# Mutating an antibody Fv against a PqqD family protein

The target is a PqqD family protein from Acidobacteriota.

Target sequence: MNSFPDEAFLAVVPFQALSSEPGEDGTVVLIRPKILSKRWTWLLRMMKKPNYRVKLDARGTAVWQACDGVRTVAEVAQVVAEAFPGEPDAIHRTALFIRELARGQFINLFHRPDPLS

Starting Fv, with heavy and light chains each numbered sequentially: VH: EVQLVESGGGVVQPGGSLRLSCAASGFTIRNNFMHWVRQAPGKGLEWVSVILAGTDYAYYADSVKGRFSISRDDSKNSLYLQMNSLRTEDTALYYCAKETIYLIDDDGFVQYYIDVWGQGTTVTVSS VL: QSVLTQPPSASGTPGQRVTISCSGSSSNIRGLYMNWYQQLPGTAPKLLIYSNNNRASGVPDRFSGSKSGTSASLAISGLQSEDEADYYCAARISPTELVFGGGTKLTVL

Predicted complex (target, then binder):
Amino acid sequence: MNSFPDEAFLAVVPFQALSSEPGEDGTVVLIRPKILSKRWTWLLRMMKKPNYRVKLDARGTAVWQACDGVRTVAEVAQVVAEAFPGEPDAIHRTALFIRELARGQFINLFHRPDPLS
Amino acid sequence: EVQLVESGGGVVQPGGSLRLSCAASGFTIRNNFMHWVRQAPGKGLEWVSVILAGTDYAYYADSVKGRFSISRDDSKNSLYLQMNSLRTEDTALYYCAKETIYLIDDDGFVQYYIDVWGQGTTVTVSS
Amino acid sequence: QSVLTQPPSASGTPGQRVTISCSGSSSNIRGLYMNWYQQLPGTAPKLLIYSNNNRASGVPDRFSGSKSGTSASLAISGLQSEDEADYYCAARISPTELVFGGGTKLTVL
């Protein structure tokens, strides 16, 4: 276990940036436009299937639903760890999942980029 | 041509209710953070409420929590503010505002600014 | 209301440079991005500066913004009579909360 979210990332506030739909068994499906570039977004209206549909599993759904724009990454991870007890390294893995959702532009991050100096 | 047009303001007694509407054109309201901001006569701007893009999560200034409710109707591309238990200090010009999220890096961090304001609708709460 | 503090008024003569400050120690504005709005008399506010120092579309280059530490500034060079307005700084302090400064009334003498 060589990687922990640093303290600054745990204070970041994630929030949903996309619509979602109900999936199977209480999960959600994320709806993301295939084209995110403002220059080329007009092409979306010409596509038969303009969106990726990303199915989340139960844990991913819990992470997504906890990203409410109020909870920090640490608080999201704690809520998810309580919902899925016994998962090894749950806090760290939840923080990594949040990073990946943000890089994919499924969620956005609010961070004060000028920490104490 | 992006535009916001508010309506539904009026004169009401303390304890009364009003519902403000904001019709949006030139953009999809659900894809944006939408705010209500008010300005009492001769005073500065005061944030009232936000509804988050893509979700139904809504948040409020402490001065209006429990009394006001923000919502939207995606089929009408419209934003609403239901105001209950109105008080004289709620007297103000109420603006509808569109906030744009700006991606500042590849890691998903964003910044925000209001890029479009409506002209406002006046609410007067007096005995 | 005083999370972001602005002077209540400022003044200058045509052609001069004026700065309007915005500070907020309790909000820890070091990590925040500041926006500026201009409100001409009798009109809705309009975006002037976003993300500390970017001019909105159509804003003359005599308007500039800066941020250092716990303070942000709006500078207006080559002051003109039509710049007479109220100016507000604003910041998102979280994804769910927006805060405005108290506003500065700029008078052009």

All structures and binding outcomes here come from computation, and none is a measurement.

1. Would you keep or drop a mutant with heavy Y112→R and light Y33→S? Drop it; predicted binding suffers badly. In the template, here the starting design, heavy Y112 of CDR-H3 rests against target F15 and F110, and light Y33 of CDR-L1 against target P113. The mutant cannot be placed reliably on the target, so its contacts are unknown. Putting a charge beside phenylalanines and removing a ring from beside proline could both be costly, but their effects cannot be separated.

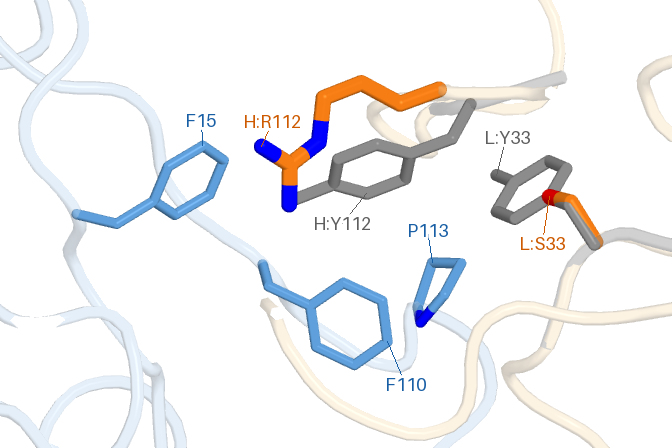
Heavy Y112→R and light Y33→S are laid onto the template's pose near target F15, F110 and P113, with old side chains gray, new ones orange and target residues blue. These views use one predicted model apiece and draw its polar contacts as dashes; some don't hold up in repeat predictions, and the text doesn't count them.

2. Is predicted binding gained or reduced with light I93→L? Gained. In CDR-L3, the backbone of I93 hydrogen-bonds to target R112, whereas L93 only grazes target F110. Light L32 also stops packing against target R112. These contacts do not explain the gain, though moving the side-chain branch away from the backbone may let the loop settle differently. This mutant becomes the template.

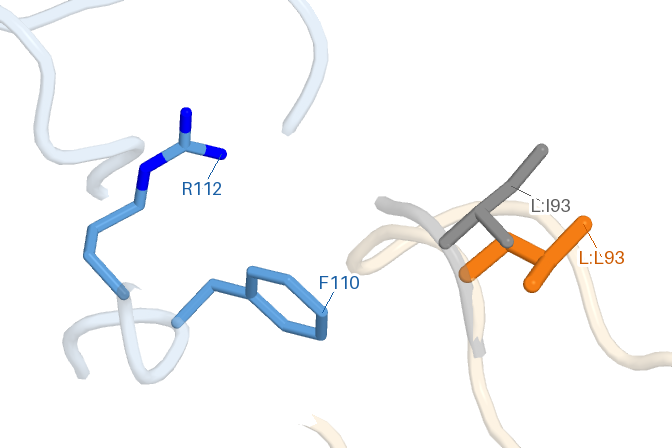
Light I93→L is shown with target F110 and R112.

3. Is a mutant with heavy T55→N and heavy G108→S predicted to bind better than the template, worse, or the same? Far worse, and it is dropped. T55 in CDR-H2 only brushes target Q16, while G108 in CDR-H3 makes a backbone-to-backbone hydrogen bond with L109 on a target strand. No dependable pose emerges for the mutant. Such close pairing may need glycine's small size or flexibility, but N55 could also be responsible.

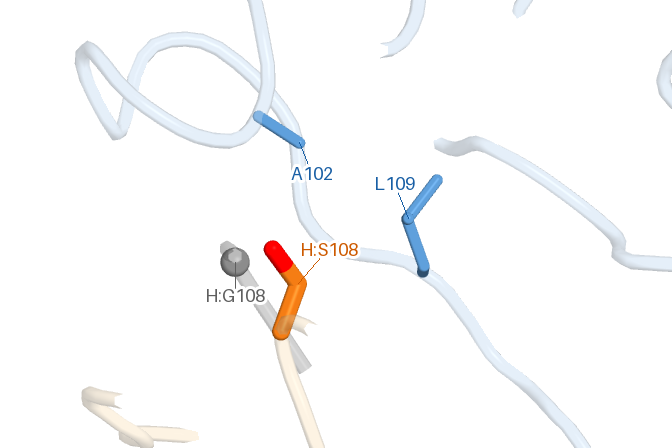
Heavy G108→S is shown with target A102 and L109.

4. Are heavy L103→I and light Y33→V together expected to increase affinity? No; a decrease is expected, so the template stays. Heavy L103 in CDR-H3 packs against target Q105, which I103 scarcely reaches. Light Y33 skims target H111 in this template, and V33 has no lasting contact. Both positions loosen, and this pair alone cannot show which matters.

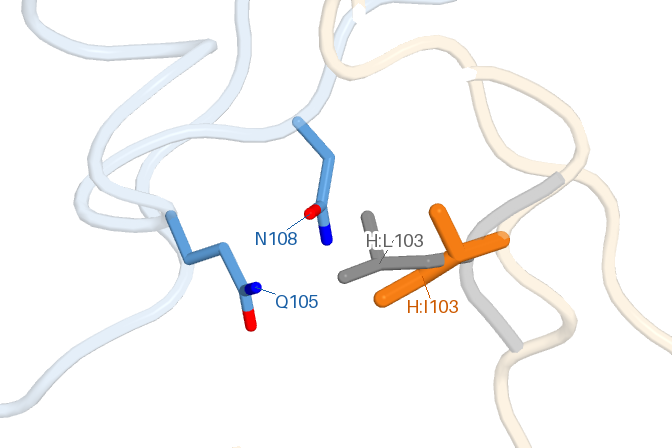
Heavy L103→I is shown with target Q105 and N108.

5. Would you keep or drop heavy L103→F? Either way; predicted binding hardly shifts. The ring lies against target Q105, as leucine does. The site seems to have room for a larger nonpolar group without rewarding it, and the template retains L103.

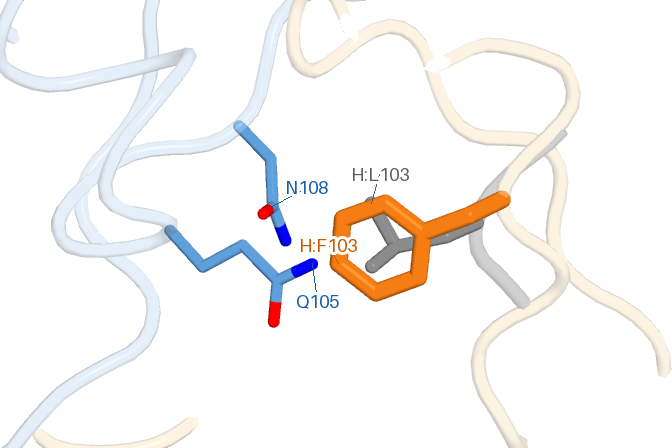
Heavy L103→F is shown with target Q105 and N108.

6. Is predicted binding gained or reduced with heavy L103→I alone? Reduced, and the mutation is discarded. Isoleucine still packs against target Q105 here, so the contacts offer no clear reason. Unlike leucine and phenylalanine, it branches at the beta carbon, which may suit this loop poorly. The result suggests that I103 contributes to the loss in mutant 4.

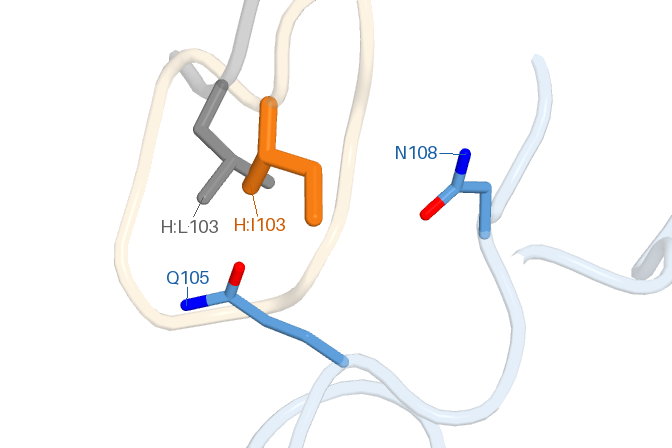
Heavy L103→I, made on its own, is shown with target Q105 and N108.

7. Does heavy L52→R make predicted binding better, worse, or the same? Better. L52 in CDR-H2 has no consistent contact with the target. Arginine reaches across, packing against target F15 and hydrogen-bonding to the backbone of target Q16 and D68. Its long stem suits an aromatic neighbor and its guanidinium group suits backbone carbonyls, which probably explains the gain. R52 joins the template.

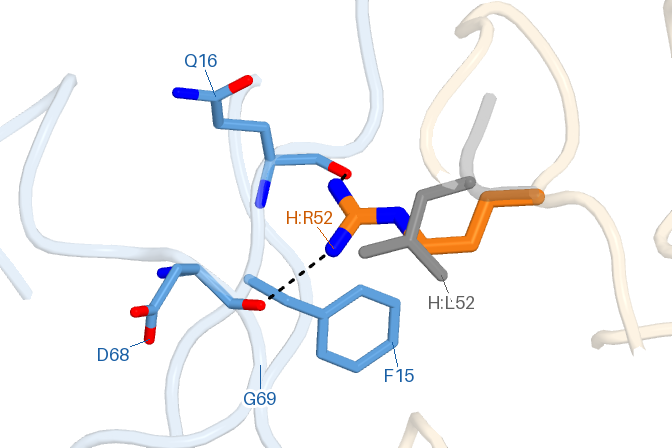
Heavy L52→R is shown with target F15, Q16, D68 and G69.

8. Is heavy F109→Y expected to increase affinity? No; essentially no change is expected. Either ring at this CDR-H3 position nestles against target V12, L109 and H111. The added hydroxyl finds no new partner, suggesting that the ring does the work. F109 stays.

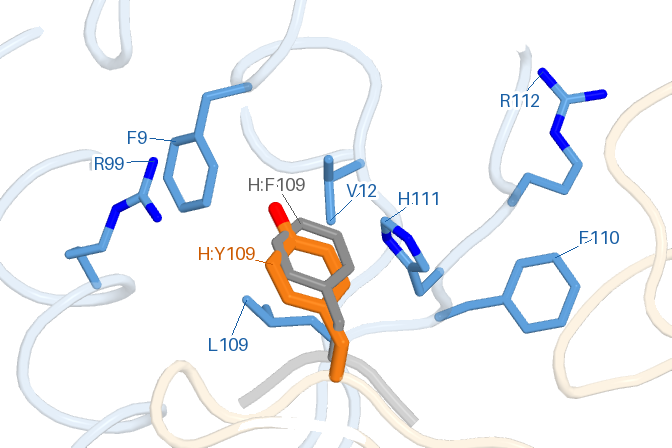
Heavy F109→Y is shown among target F9, V12, R99, L109, F110, H111 and R112.

9. Would you keep or drop a mutant with heavy L103→V and light L32→Y? Drop it; predicted binding suffers. Heavy V103 keeps only a faint touch on target Q105, where leucine packs. In CDR-L1, light Y32 lies against target P113, replacing leucine's glancing contact with target F110. A penalty from beta-branched valine would agree with mutant 6, but neither mutation is tested alone.

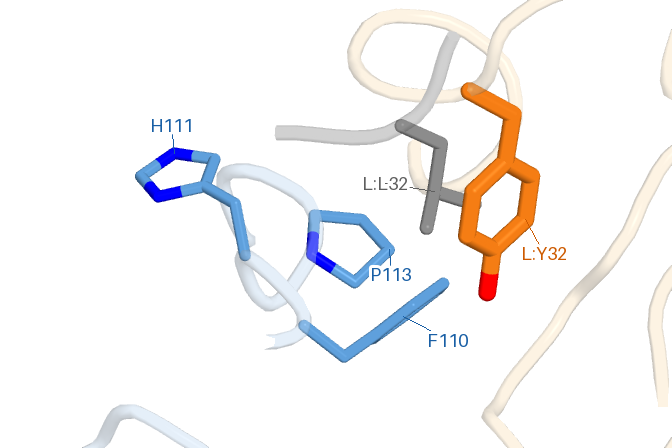
Light L32→Y is shown with target F110, H111 and P113.

10. Is predicted binding gained or reduced with heavy G54→F? Neither; it is about the same. The backbone of G54 in CDR-H2 hydrogen-bonds to target S19, whereas F54 packs against target A17 and L18. The new nonpolar contact may simply offset the lost bond. The template is unchanged.

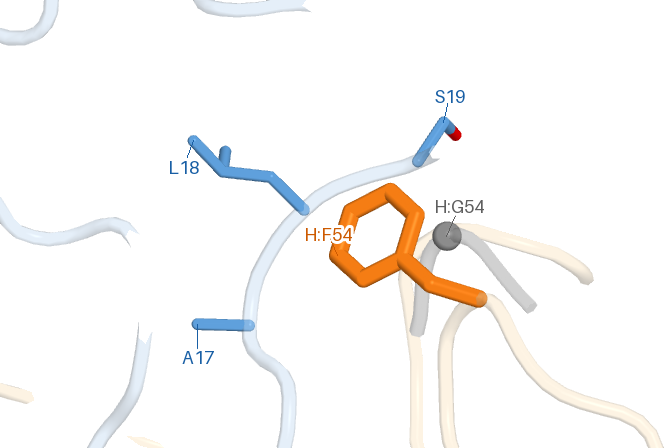
Heavy G54→F is shown with target A17, L18 and S19.

11. Is the heavy I101→V mutant predicted to bind better, worse, or the same? About the same. I101 in CDR-H3 leans on target F15, while the shorter valine only grazes target N108. Elsewhere, heavy D107 gains a hydrogen bond to target S3. That bond may compensate, or the original packing may count for little. I101 is retained.

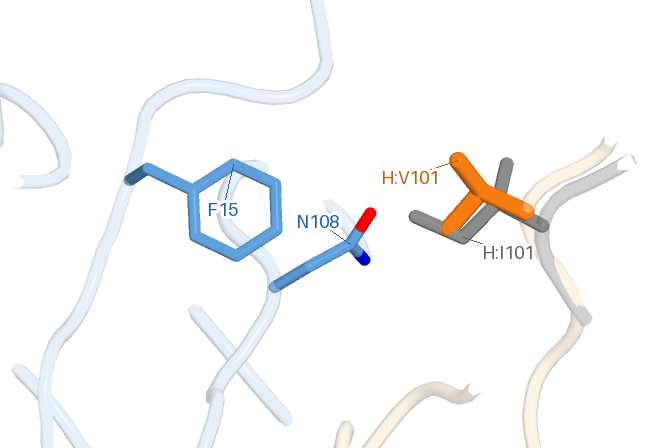
Heavy I101→V is shown with target F15 and N108.

12. Are heavy G54→F and heavy D107→E together expected to increase affinity? Yes, an increase is expected. F54 again trades the bond to target S19 for packing on target A17 and L18. In CDR-H3, E107 preserves aspartate's salt bridge to R103 on a target helix and also lies against target M1. Since F54 alone is neutral, the longer acid appears to help, either by itself or in concert with F54. Both enter the template.

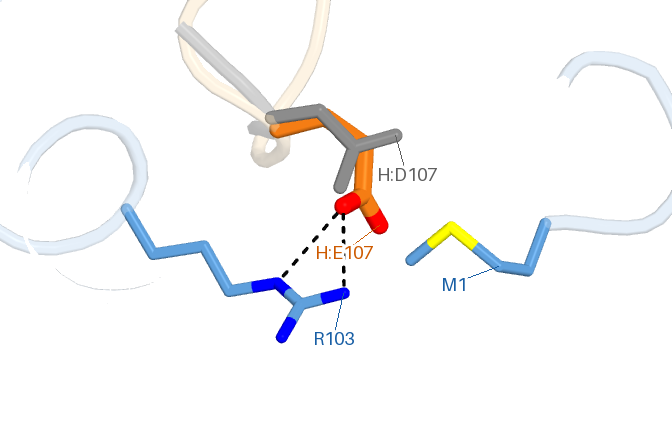
Heavy D107→E is shown with target M1 and R103.

13. Would you keep or drop a mutant with heavy Y112→F and light G31→K? Keep it; predicted binding improves. Heavy F112 packs against target F15 and F110 just as tyrosine does. In CDR-L1, G31 hardly meets target P113, but K31 lies along it and forms a salt bridge with target D114. Heavy E107 loses its contact with target M1. The new charge pair is a plausible source of the gain, though removing the hydroxyl could also help. Both mutations carry forward.

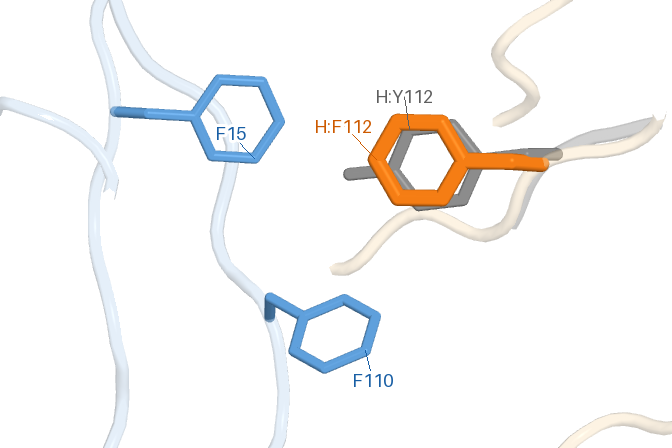
Heavy Y112→F is shown with target F15 and F110.

14. Is predicted binding gained or reduced with light L93→I? Neither; it barely moves. L93 brushes target F110 and P113, and the restored isoleucine brushes these along with target R112 and L116. Neither packs firmly, and leucine's advantage in mutant 2 seems to depend on the surrounding sequence. The template keeps L93.

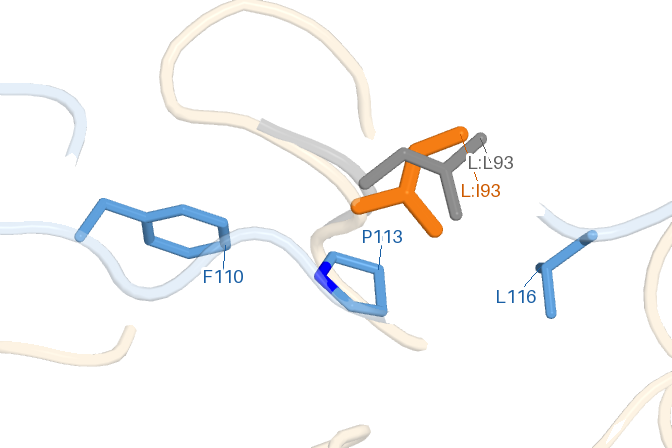
Light L93→I is shown with target F110, P113 and L116.

The best design overall is mutant 13, which carries heavy L52→R, G54→F, D107→E and Y112→F with light G31→K and I93→L. It is predicted to bind far better than the starting Fv, and its interface is modelled with confidence.

Final sequence: VH: EVQLVESGGGVVQPGGSLRLSCAASGFTIRNNFMHWVRQAPGKGLEWVSVIRAFTDYAYYADSVKGRFSISRDDSKNSLYLQMNSLRTEDTALYYCAKETIYLIDDEGFVQFYIDVWGQGTTVTVSS VL: QSVLTQPPSASGTPGQRVTISCSGSSSNIRKLYMNWYQQLPGTAPKLLIYSNNNRASGVPDRFSGSKSGTSASLAISGLQSEDEADYYCAARLSPTELVFGGGTKLTVL

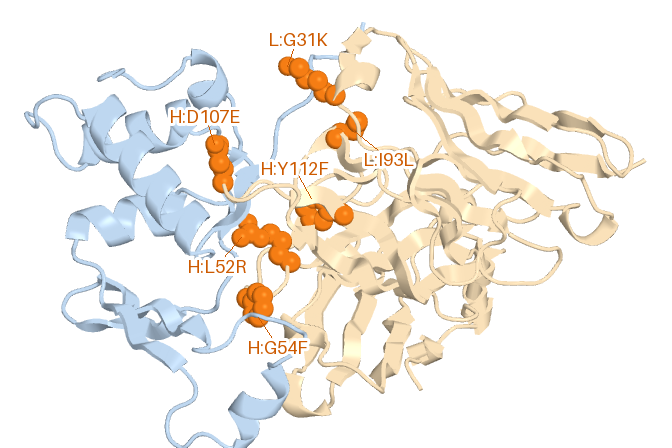
The final complex shows the target in pale blue and the binder in pale orange, with side chains that differ from the start as orange spheres.

What does this target want from a binder? The predictions favor nonpolar cover over target F15 and F110, supplied by heavy F33, V110 and F112 and light P95. They also favor a ring at heavy 109, either phenylalanine or tyrosine, against target V12, L109 and H111. Beside it, heavy G108 and V110 pair their backbone with target L109.

Around this core, the predictions favor long side chains with polar partners. The clearest case is heavy R52, reaching the backbone of target Q16 and D68. Light K31 beside target D114 and heavy E107 are each supported only as part of a double mutant, and the E107 salt bridge is not among the final modelled contacts. Heavy F54 covers target A17 and L18 but brings no predicted gain alone.

The predictions argue for leucine or phenylalanine at heavy 103, and against isoleucine and probably valine. Above all, they warn against heavy Y112→R with light Y33→S, and heavy T55→N with G108→S. The cautious course is to keep rings at heavy 112 and light 33, threonine at heavy 55 and glycine at heavy 108.